Variants of a minibinder against NADH dehydrogenase

The target is NADH dehydrogenase from the Terrabacteria group.

Target sequence: MAPEEEVKSRDLVLIWYSGDLEKTWASLILATTAAASGVNTKVFITFWGLQAFVKDEVRVTGETWMQKMLSLMQRPGMSHRKLSKMNFLGMGPWMMGVLAKKYGVAKPTELLEAAQALGVEFMPCQMTMDMFGLKREDMIDGLGEPVGAATVIDLLNNGASSLFI

Starting binder sequence: SLPRRVQIRLAEVAYDAADKPENLRKSEAMYMDIEAALMRLMEGQQSDDPRMVAEAEQELERQDRRLKAFRAEIAAQ

Predicted complex (target, then binder):
């Protein structure tokens, strides 16, 4: 129980790794809900999670051939297991959208806007941005400064809860 | 990745379309076209056929543009 005159911040750090639709949705629901509940919420966006935060008009990123290849290798065929997990190809995403509307679950863009409005800090991983050749101008507005994994570890060492998605 | 970005946008379009029967029917036709494109992409990648992959990717980009246009149309209703 915190002392009366000093209430420590309740910190949640979501480590957002996956680019999958259902995990994108889950991450945004948790971030928005935590922030709405008064939890100081930070999202560390790493690896495939960065894809959700790339601007719509950007097709290929990176300056070296290896970075451009990684950008293109995000296609399903570069990971056979990911192909089998495309969540019912087109029918699954369509069904999820219809059901979300029916049962009052906000869609991903609405959740992202709400999370940002509630003060959720989205921290892109500097190392994976460098590896993928992603520059800040490739990413959507409203993200925090890129950080390293040490920032996340410091938060955890200072008592933050974490979820890896 | 392009396939996942298309899938997310399809879910959002389906969301926006769900409360009007005509919009829902159009979104259903769109998911069928997207599913066919995704299946062709998977086939091209598994058979190591770069022309099939390129054609499927071009089709996915076309479908993504259709999704953006339809979402704007729904928003104007």
């Amino acid at each position: 129980m915190a002392p009366e005159e000093e209430v420590k911040s309740r910190d949640l750090v979501l480590i957002w790794y996956s680019g999958d639709l259902e995990k994108t949705w889950a991450s945004l629901i948790l971030a928005t809900t935590a922030a709405a509940s008064g939890v100081n919420t930070k999202v560390f966006i790493t690896f495939w999670g960065l894809q959700a935060f790339v601007k719509d008009e950007v097709r290929v990123t990176g300056e070296t051939w290896m970075q451009k290849m990684l950008s293109l290798m995000q296609r399903p065929g570069m990971s056979h297991r990911k192909l089998s997990k495309m969540n019912f190809l087109g029918m699954g995403p369509w069904m999820m959208g219809v059901l979300a509307k029916k049962y009052g679950v906000a869609k991903p863009t609405e959740l992202l806007e709400a999370a940002q409005a509630l003060g959720v800090e989205f921290m892109p991983c500097q190392m994976t941005m460098d590896m993928f050749g992603l520059k800040r101008e490739d990413m959507i507005d409203g993200l925090g400064e890129p950080v390293g994994a040490a920032t996340v570890i410091d938060l955890l060492n200072n008592g933050a809860s974490s979820l890896f998605i | 990745s392009l396939p996942r970005r298309v899938q997310i946008r399809l879910a959002e379009v389906a969301y926006d379309a769900a409360d009007k029967p005509e919009n829902l029917r159009k979104s259903e036709a769109m998911y069928m076209d997207i599913e066919a494109a995704l299946m062709r992409l998977m086939e091209g990648q598994q058979s190591d056929d770069p022309r099939m992959v390129a054609e499927a990717e071009q089709e996915l980009e076309r479908q993504d543009r259709r999704l953006k246009a339809f979402r704007a149309e729904i928003a104007a209703q």

All structures and binding outcomes described here are computed predictions, not measurements.

The first candidate, Y15W+L38M, ranks far worse than the starting design, which remains the incumbent. On binder helix 1, Y15 lies against target G97, A100, K101 and K107 and hydrogen-bonds to the backbone of V105, while L38 on binder helix 2 touches target L89. The candidate cannot be placed reliably on the target, so there are no new contacts to read, and neither change can be blamed alone.

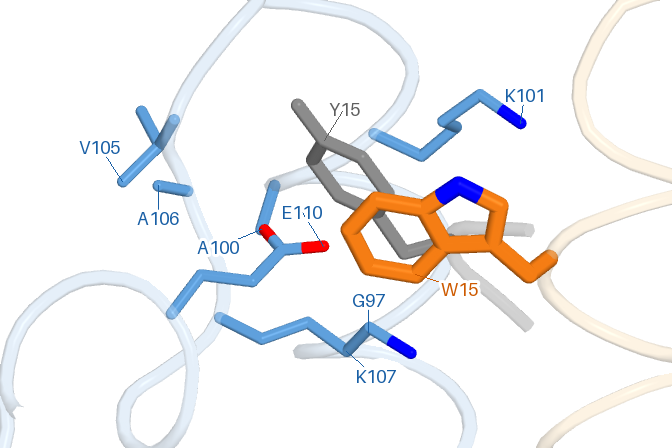
Y15W is shown near target G97, K101, V105 and K107, with the old side chain gray, the new one orange and target residues blue. In every panel, a dashed line is a polar contact in that particular model; only those that persist from model to model count as bonds in the text.

Q7K ranks worse. Binder Q7 hydrogen-bonds to the backbone of target L89 and rests against P93. Lysine would bring a full charge to this rather nonpolar spot, which may suit a neutral amide better, though its own placement is uncertain.

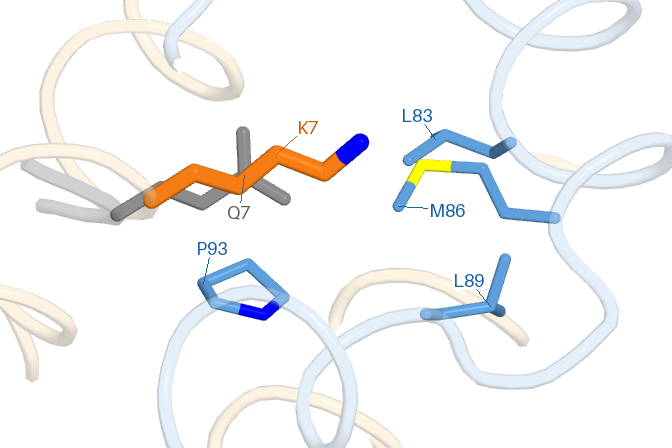
Q7K is shown with target L83, M86, L89 and P93.

With D19W, the design ranks far worse. D19 sits in a binder loop against target K101, and the tryptophan version yields no dependable complex. Trading a small acid for a bulky ring beside a lysine is plausibly unfavorable, but this modest contact hardly explains so large a drop.

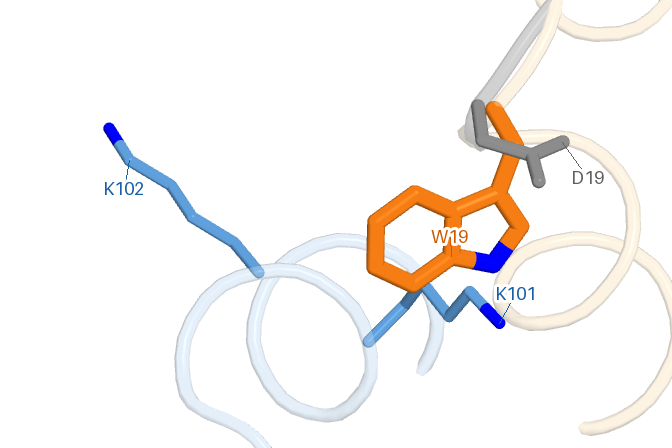
D19W is laid onto the incumbent's pose beside target K101 and K102.

A11M ranks far worse than the incumbent. The methyl group of binder A11, in helix 1, fits against target L21 and P93. No convincing binding mode emerges for methionine, and my inference is that a long side chain keeps the helix from seating closely.

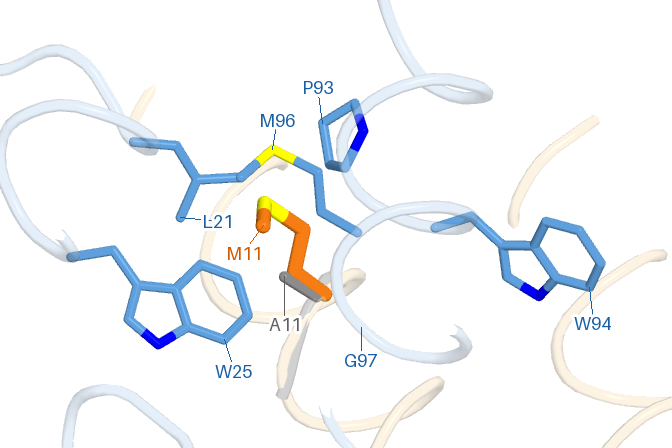
A11M is overlaid on the incumbent's pose among target L21, W25, P93 and G97.

The pair Y15L+M42T ranks far worse. Leucine cannot make the hydrogen bond from binder Y15 to target V105, and threonine has less reach than binder M42, which extends from helix 2 to target L83 and M86. Either loss could matter, and the predicted complex is too uncertain to separate them.

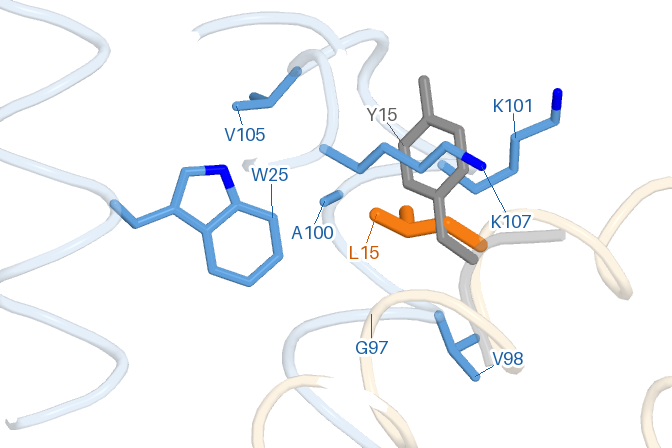
Y15L is laid onto the incumbent's pose near target G97, A100, K101 and V105.

S1A ranks about the same and is not carried forward. At the binder's N terminus, S1 hydrogen-bonds through its backbone to target Q51, whereas alanine simply leans on that residue. The serine hydroxyl appears to contribute little.

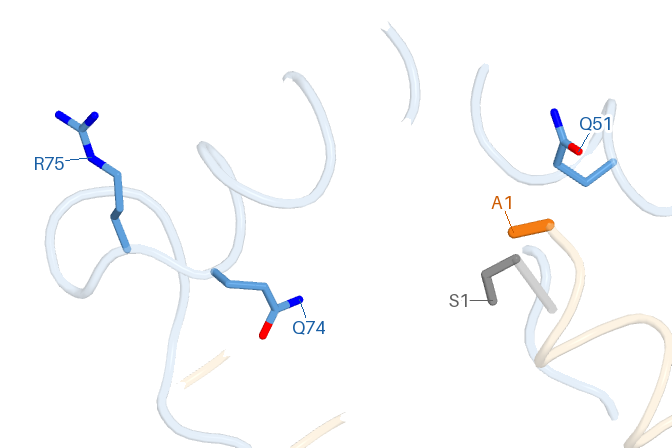
S1A is shown beside target Q51, Q74 and R75.

Changing helix 1 by E12M makes the design rank far worse. Binder E12 lies along target K107, P108 and T109, hydrogen-bonding to both the backbone and the side chain of T109. Methionine offers similar length without the carboxylate, so the loss of those bonds is a likely reason that it finds no well-defined pose.

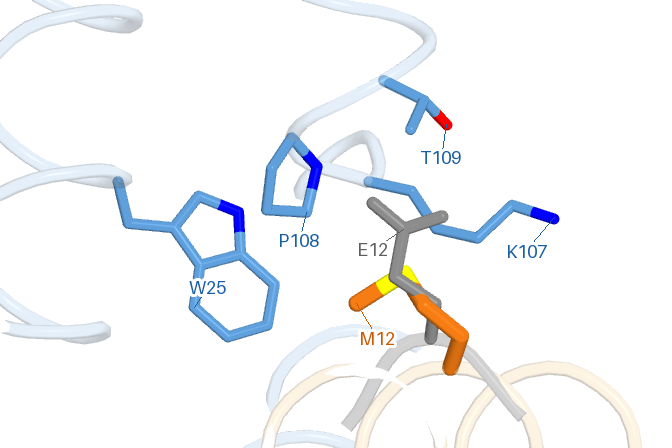
E12M is shown with target W25, K107, P108 and T109.

A18K+Q45V ranks far worse. Binder A18, at the end of helix 1, meets target V98 and K101, while binder Q45 in helix 2 only grazes target P76 and L83. A lysine next to target K101 could bring crowding and repulsion, but with both changes present and no trustworthy pose, that remains a guess.

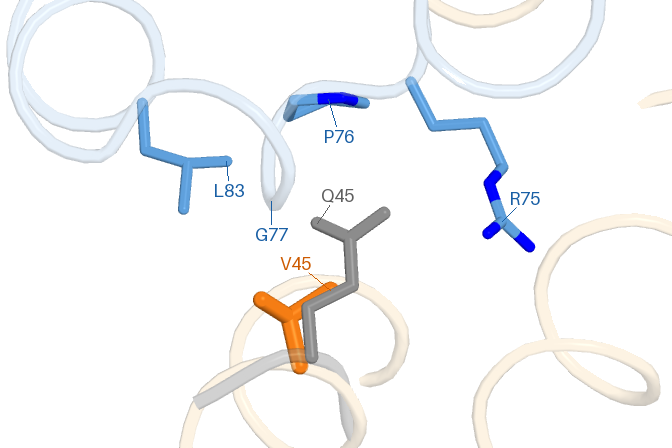
Q45V is overlaid on the incumbent's pose near target R75, P76, G77 and L83.

I8Y+L38M ranks better and becomes the incumbent. In helix 1, binder I8 contacts target L21. Tyrosine keeps that contact, reaches target A52, and hydrogen-bonds to T24 and the backbone of G19. Binder M38 sits on target L89 much as leucine does. Elsewhere, binder R4 gains a hydrogen bond to target Q51 as binder S1 loses one. A ring with a polar tip seems well matched to this partly polar patch, although the gain belongs to the two changes together.

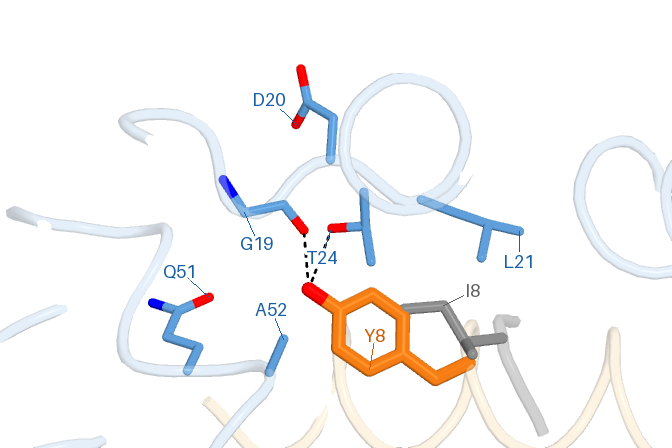
I8Y is shown among target G19, L21, T24 and A52.

Adding L2H gives a candidate that ranks better, and it is carried forward. L2, in the binder's N-terminal loop, has no consistent partner. Histidine lies against target E63, M66 and Q67, and its backbone hydrogen-bonds to E63. Binder R5 also picks up a bond to the backbone of target K55, while binder R4 and Y8 give up their bonds to target Q51 and T24. The benefit probably comes from engaging a previously idle position.

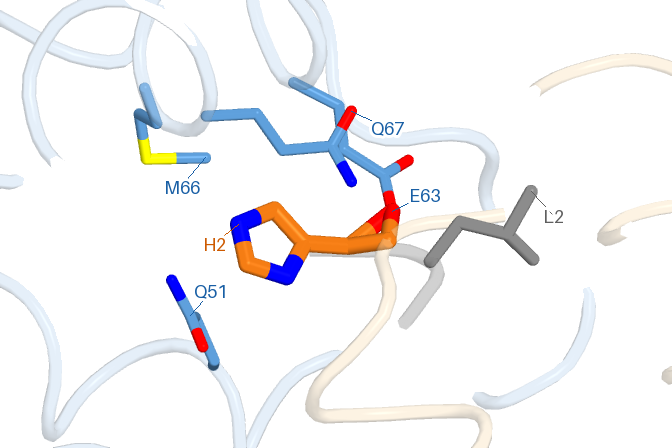
L2H is shown with target Q51, E63, M66 and Q67.

Y15W, now made alone, ranks worse. Tryptophan preserves most of the tyrosine's contacts, including the hydrogen bond to the backbone of target V105, but no longer touches A106. Binder E12 also loses its salt bridge to target K107, though it gains contact with target P108. The larger ring may disturb the neighboring polar arrangement.

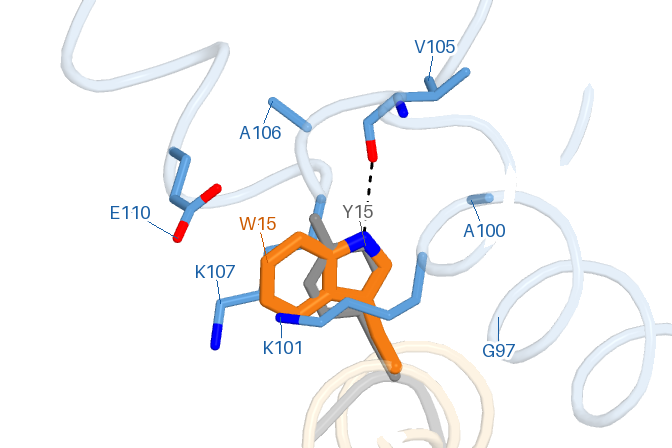
Y15W is shown beside target G97, K101, V105, A106 and K107.

L10M+Y15W ranks far worse. Binder L10, in helix 1, nestles against target G90, P93 and W94, and the candidate has no reliable docked position. Since Y15W alone costs less on the same incumbent, L10M appears to add to the damage, at least in this pairing. Branched leucine may fit that surface better than flexible methionine.

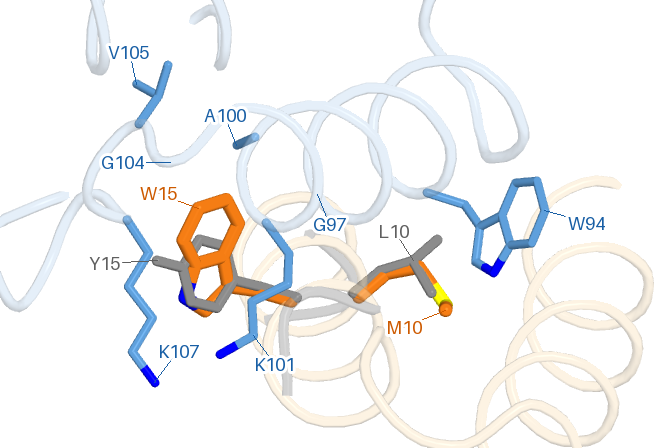
L10M+Y15W is laid onto the incumbent's pose near target W94, G97, K101 and V105.

M42W ranks roughly level with the incumbent, which stays. Binder M42 touches target L89 here, whereas tryptophan contacts target K82 and M86, and binder M39 also reaches M86. One set of packing contacts seems to replace another of similar worth.

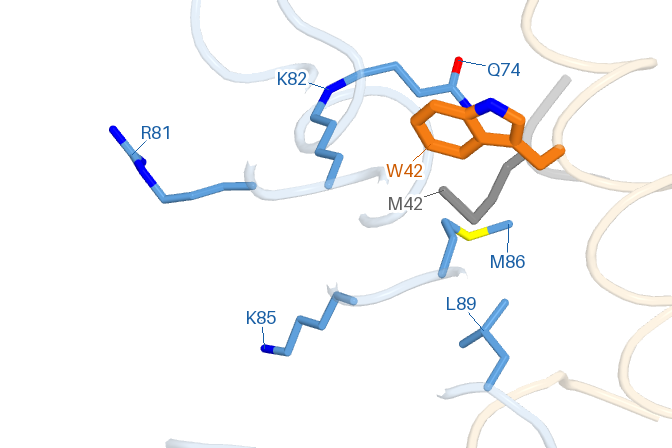
M42W is shown with target K82, M86 and L89.

The candidate carrying R4Q ranks worse. Near the start of helix 1, binder R4 lies against target G19 and Q51 and forms a salt bridge with D20. Glutamine hydrogen-bonds to target D20 and the backbone of G19, but these neutral bonds apparently do not make up for the charge pair. Binder H2 also loses its packing against target E63.

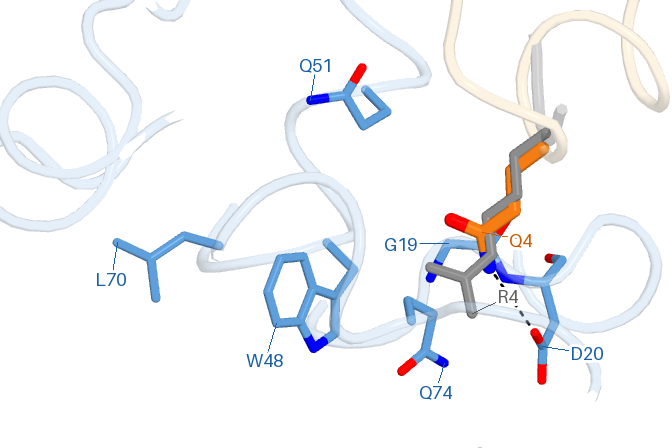
R4Q is shown near target G19, D20 and Q51.

At the same position, R4T ranks worse. The short threonine only brushes target G19 and Q51 and leaves D20 without its salt bridge, even as binder Y8 regains its bond to target T24. Together with the glutamine result, this suggests that the site favors both reach and positive charge.

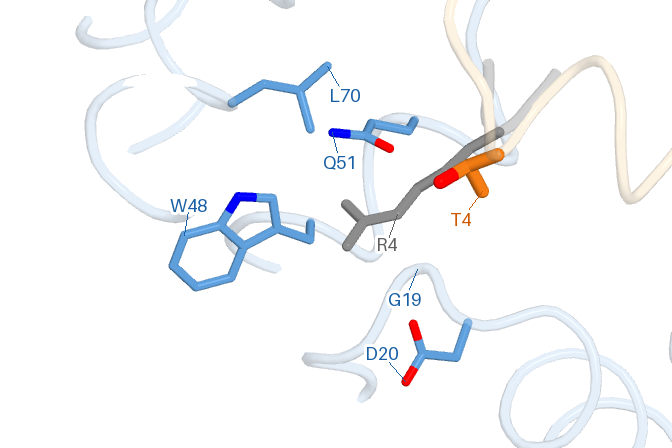
R4T is shown with target G19, D20, W48 and Q51.

A11L ranks worse than the incumbent. Leucine retains the alanine's contacts with target L21 and P93 and adds W25, G97 and P108. However, binder Y8 loses packing against target G19, as does binder H2 against target E63. As with methionine, extra bulk here may shift the helix, so touching more of the target need not mean a better fit.

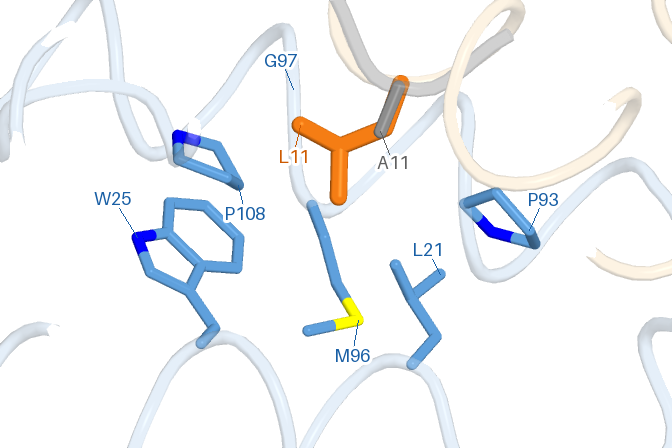
A11L is shown among target L21, W25, P93, G97 and P108.

Y31A ranks better and takes over as the incumbent. From helix 2, binder Y31 covers target G90, M91 and W94, while alanine touches only W94. Binder E35 now packs against target M91, and binder Q7 loses a hydrogen bond to the backbone of target F88. Removing the ring may let helix 2 settle more comfortably, but the contacts alone do not explain the gain.

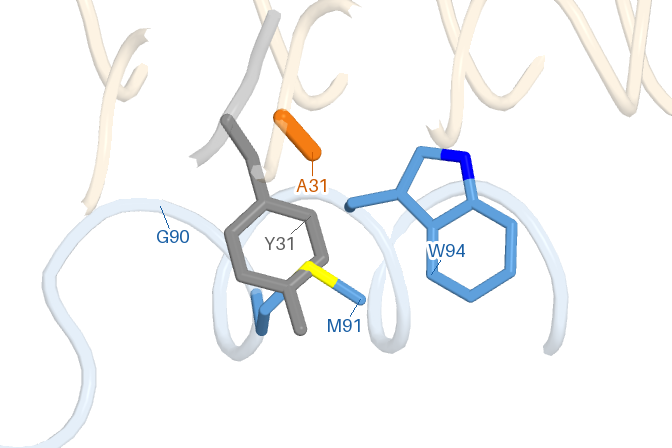
Y31A is shown beside target G90, M91 and W94.

The best design overall carries L2H+I8Y+Y31A+L38M. It ranks far better than the start, and its interface is predicted with confidence.

Final binder sequence: SHPRRVQYRLAEVAYDAADKPENLRKSEAMAMDIEAAMMRLMEGQQSDDPRMVAEAEQELERQDRRLKAFRAEIAAQ

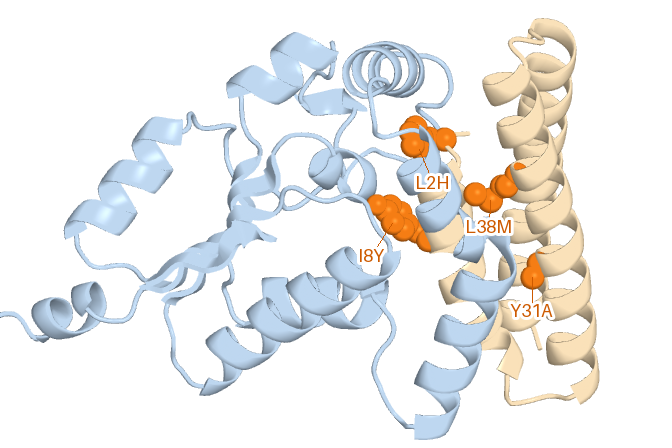
The final complex is shown with the target pale blue, the binder pale orange and the side chains of L2H+I8Y+Y31A+L38M as orange spheres.

The predictions favor a binder whose first helix carries most of the interface. Its polar positions need matched chemistry: arginine at 4 for target D20, glutamine at 7 for the backbone of target L89, and glutamate at 12 for target K107 and T109. Binder R5, R9 and D16 add modelled salt bridges to target E63, D56 and K107, respectively, though no candidate tests them. Tyrosines at binder positions 8 and 15 combine packing with hydrogen bonds to the target backbone, with the evidence for Y8 coming only alongside M38. Between them, the predictions prefer alanine at 11 and probably leucine at 10.

Around that helix, they favor histidine at binder position 2 near target E63 and Q67, and a small side chain at binder position 31 against target W94. Binder methionines 38, 39 and 42 cover target L89, and the changes tried alone at binder positions 1 and 42 make little difference. The predictions argue against adding bulk at binder position 11, removing the charge at 4 or 12, putting lysine at 7, and placing tryptophan at 15 or 19.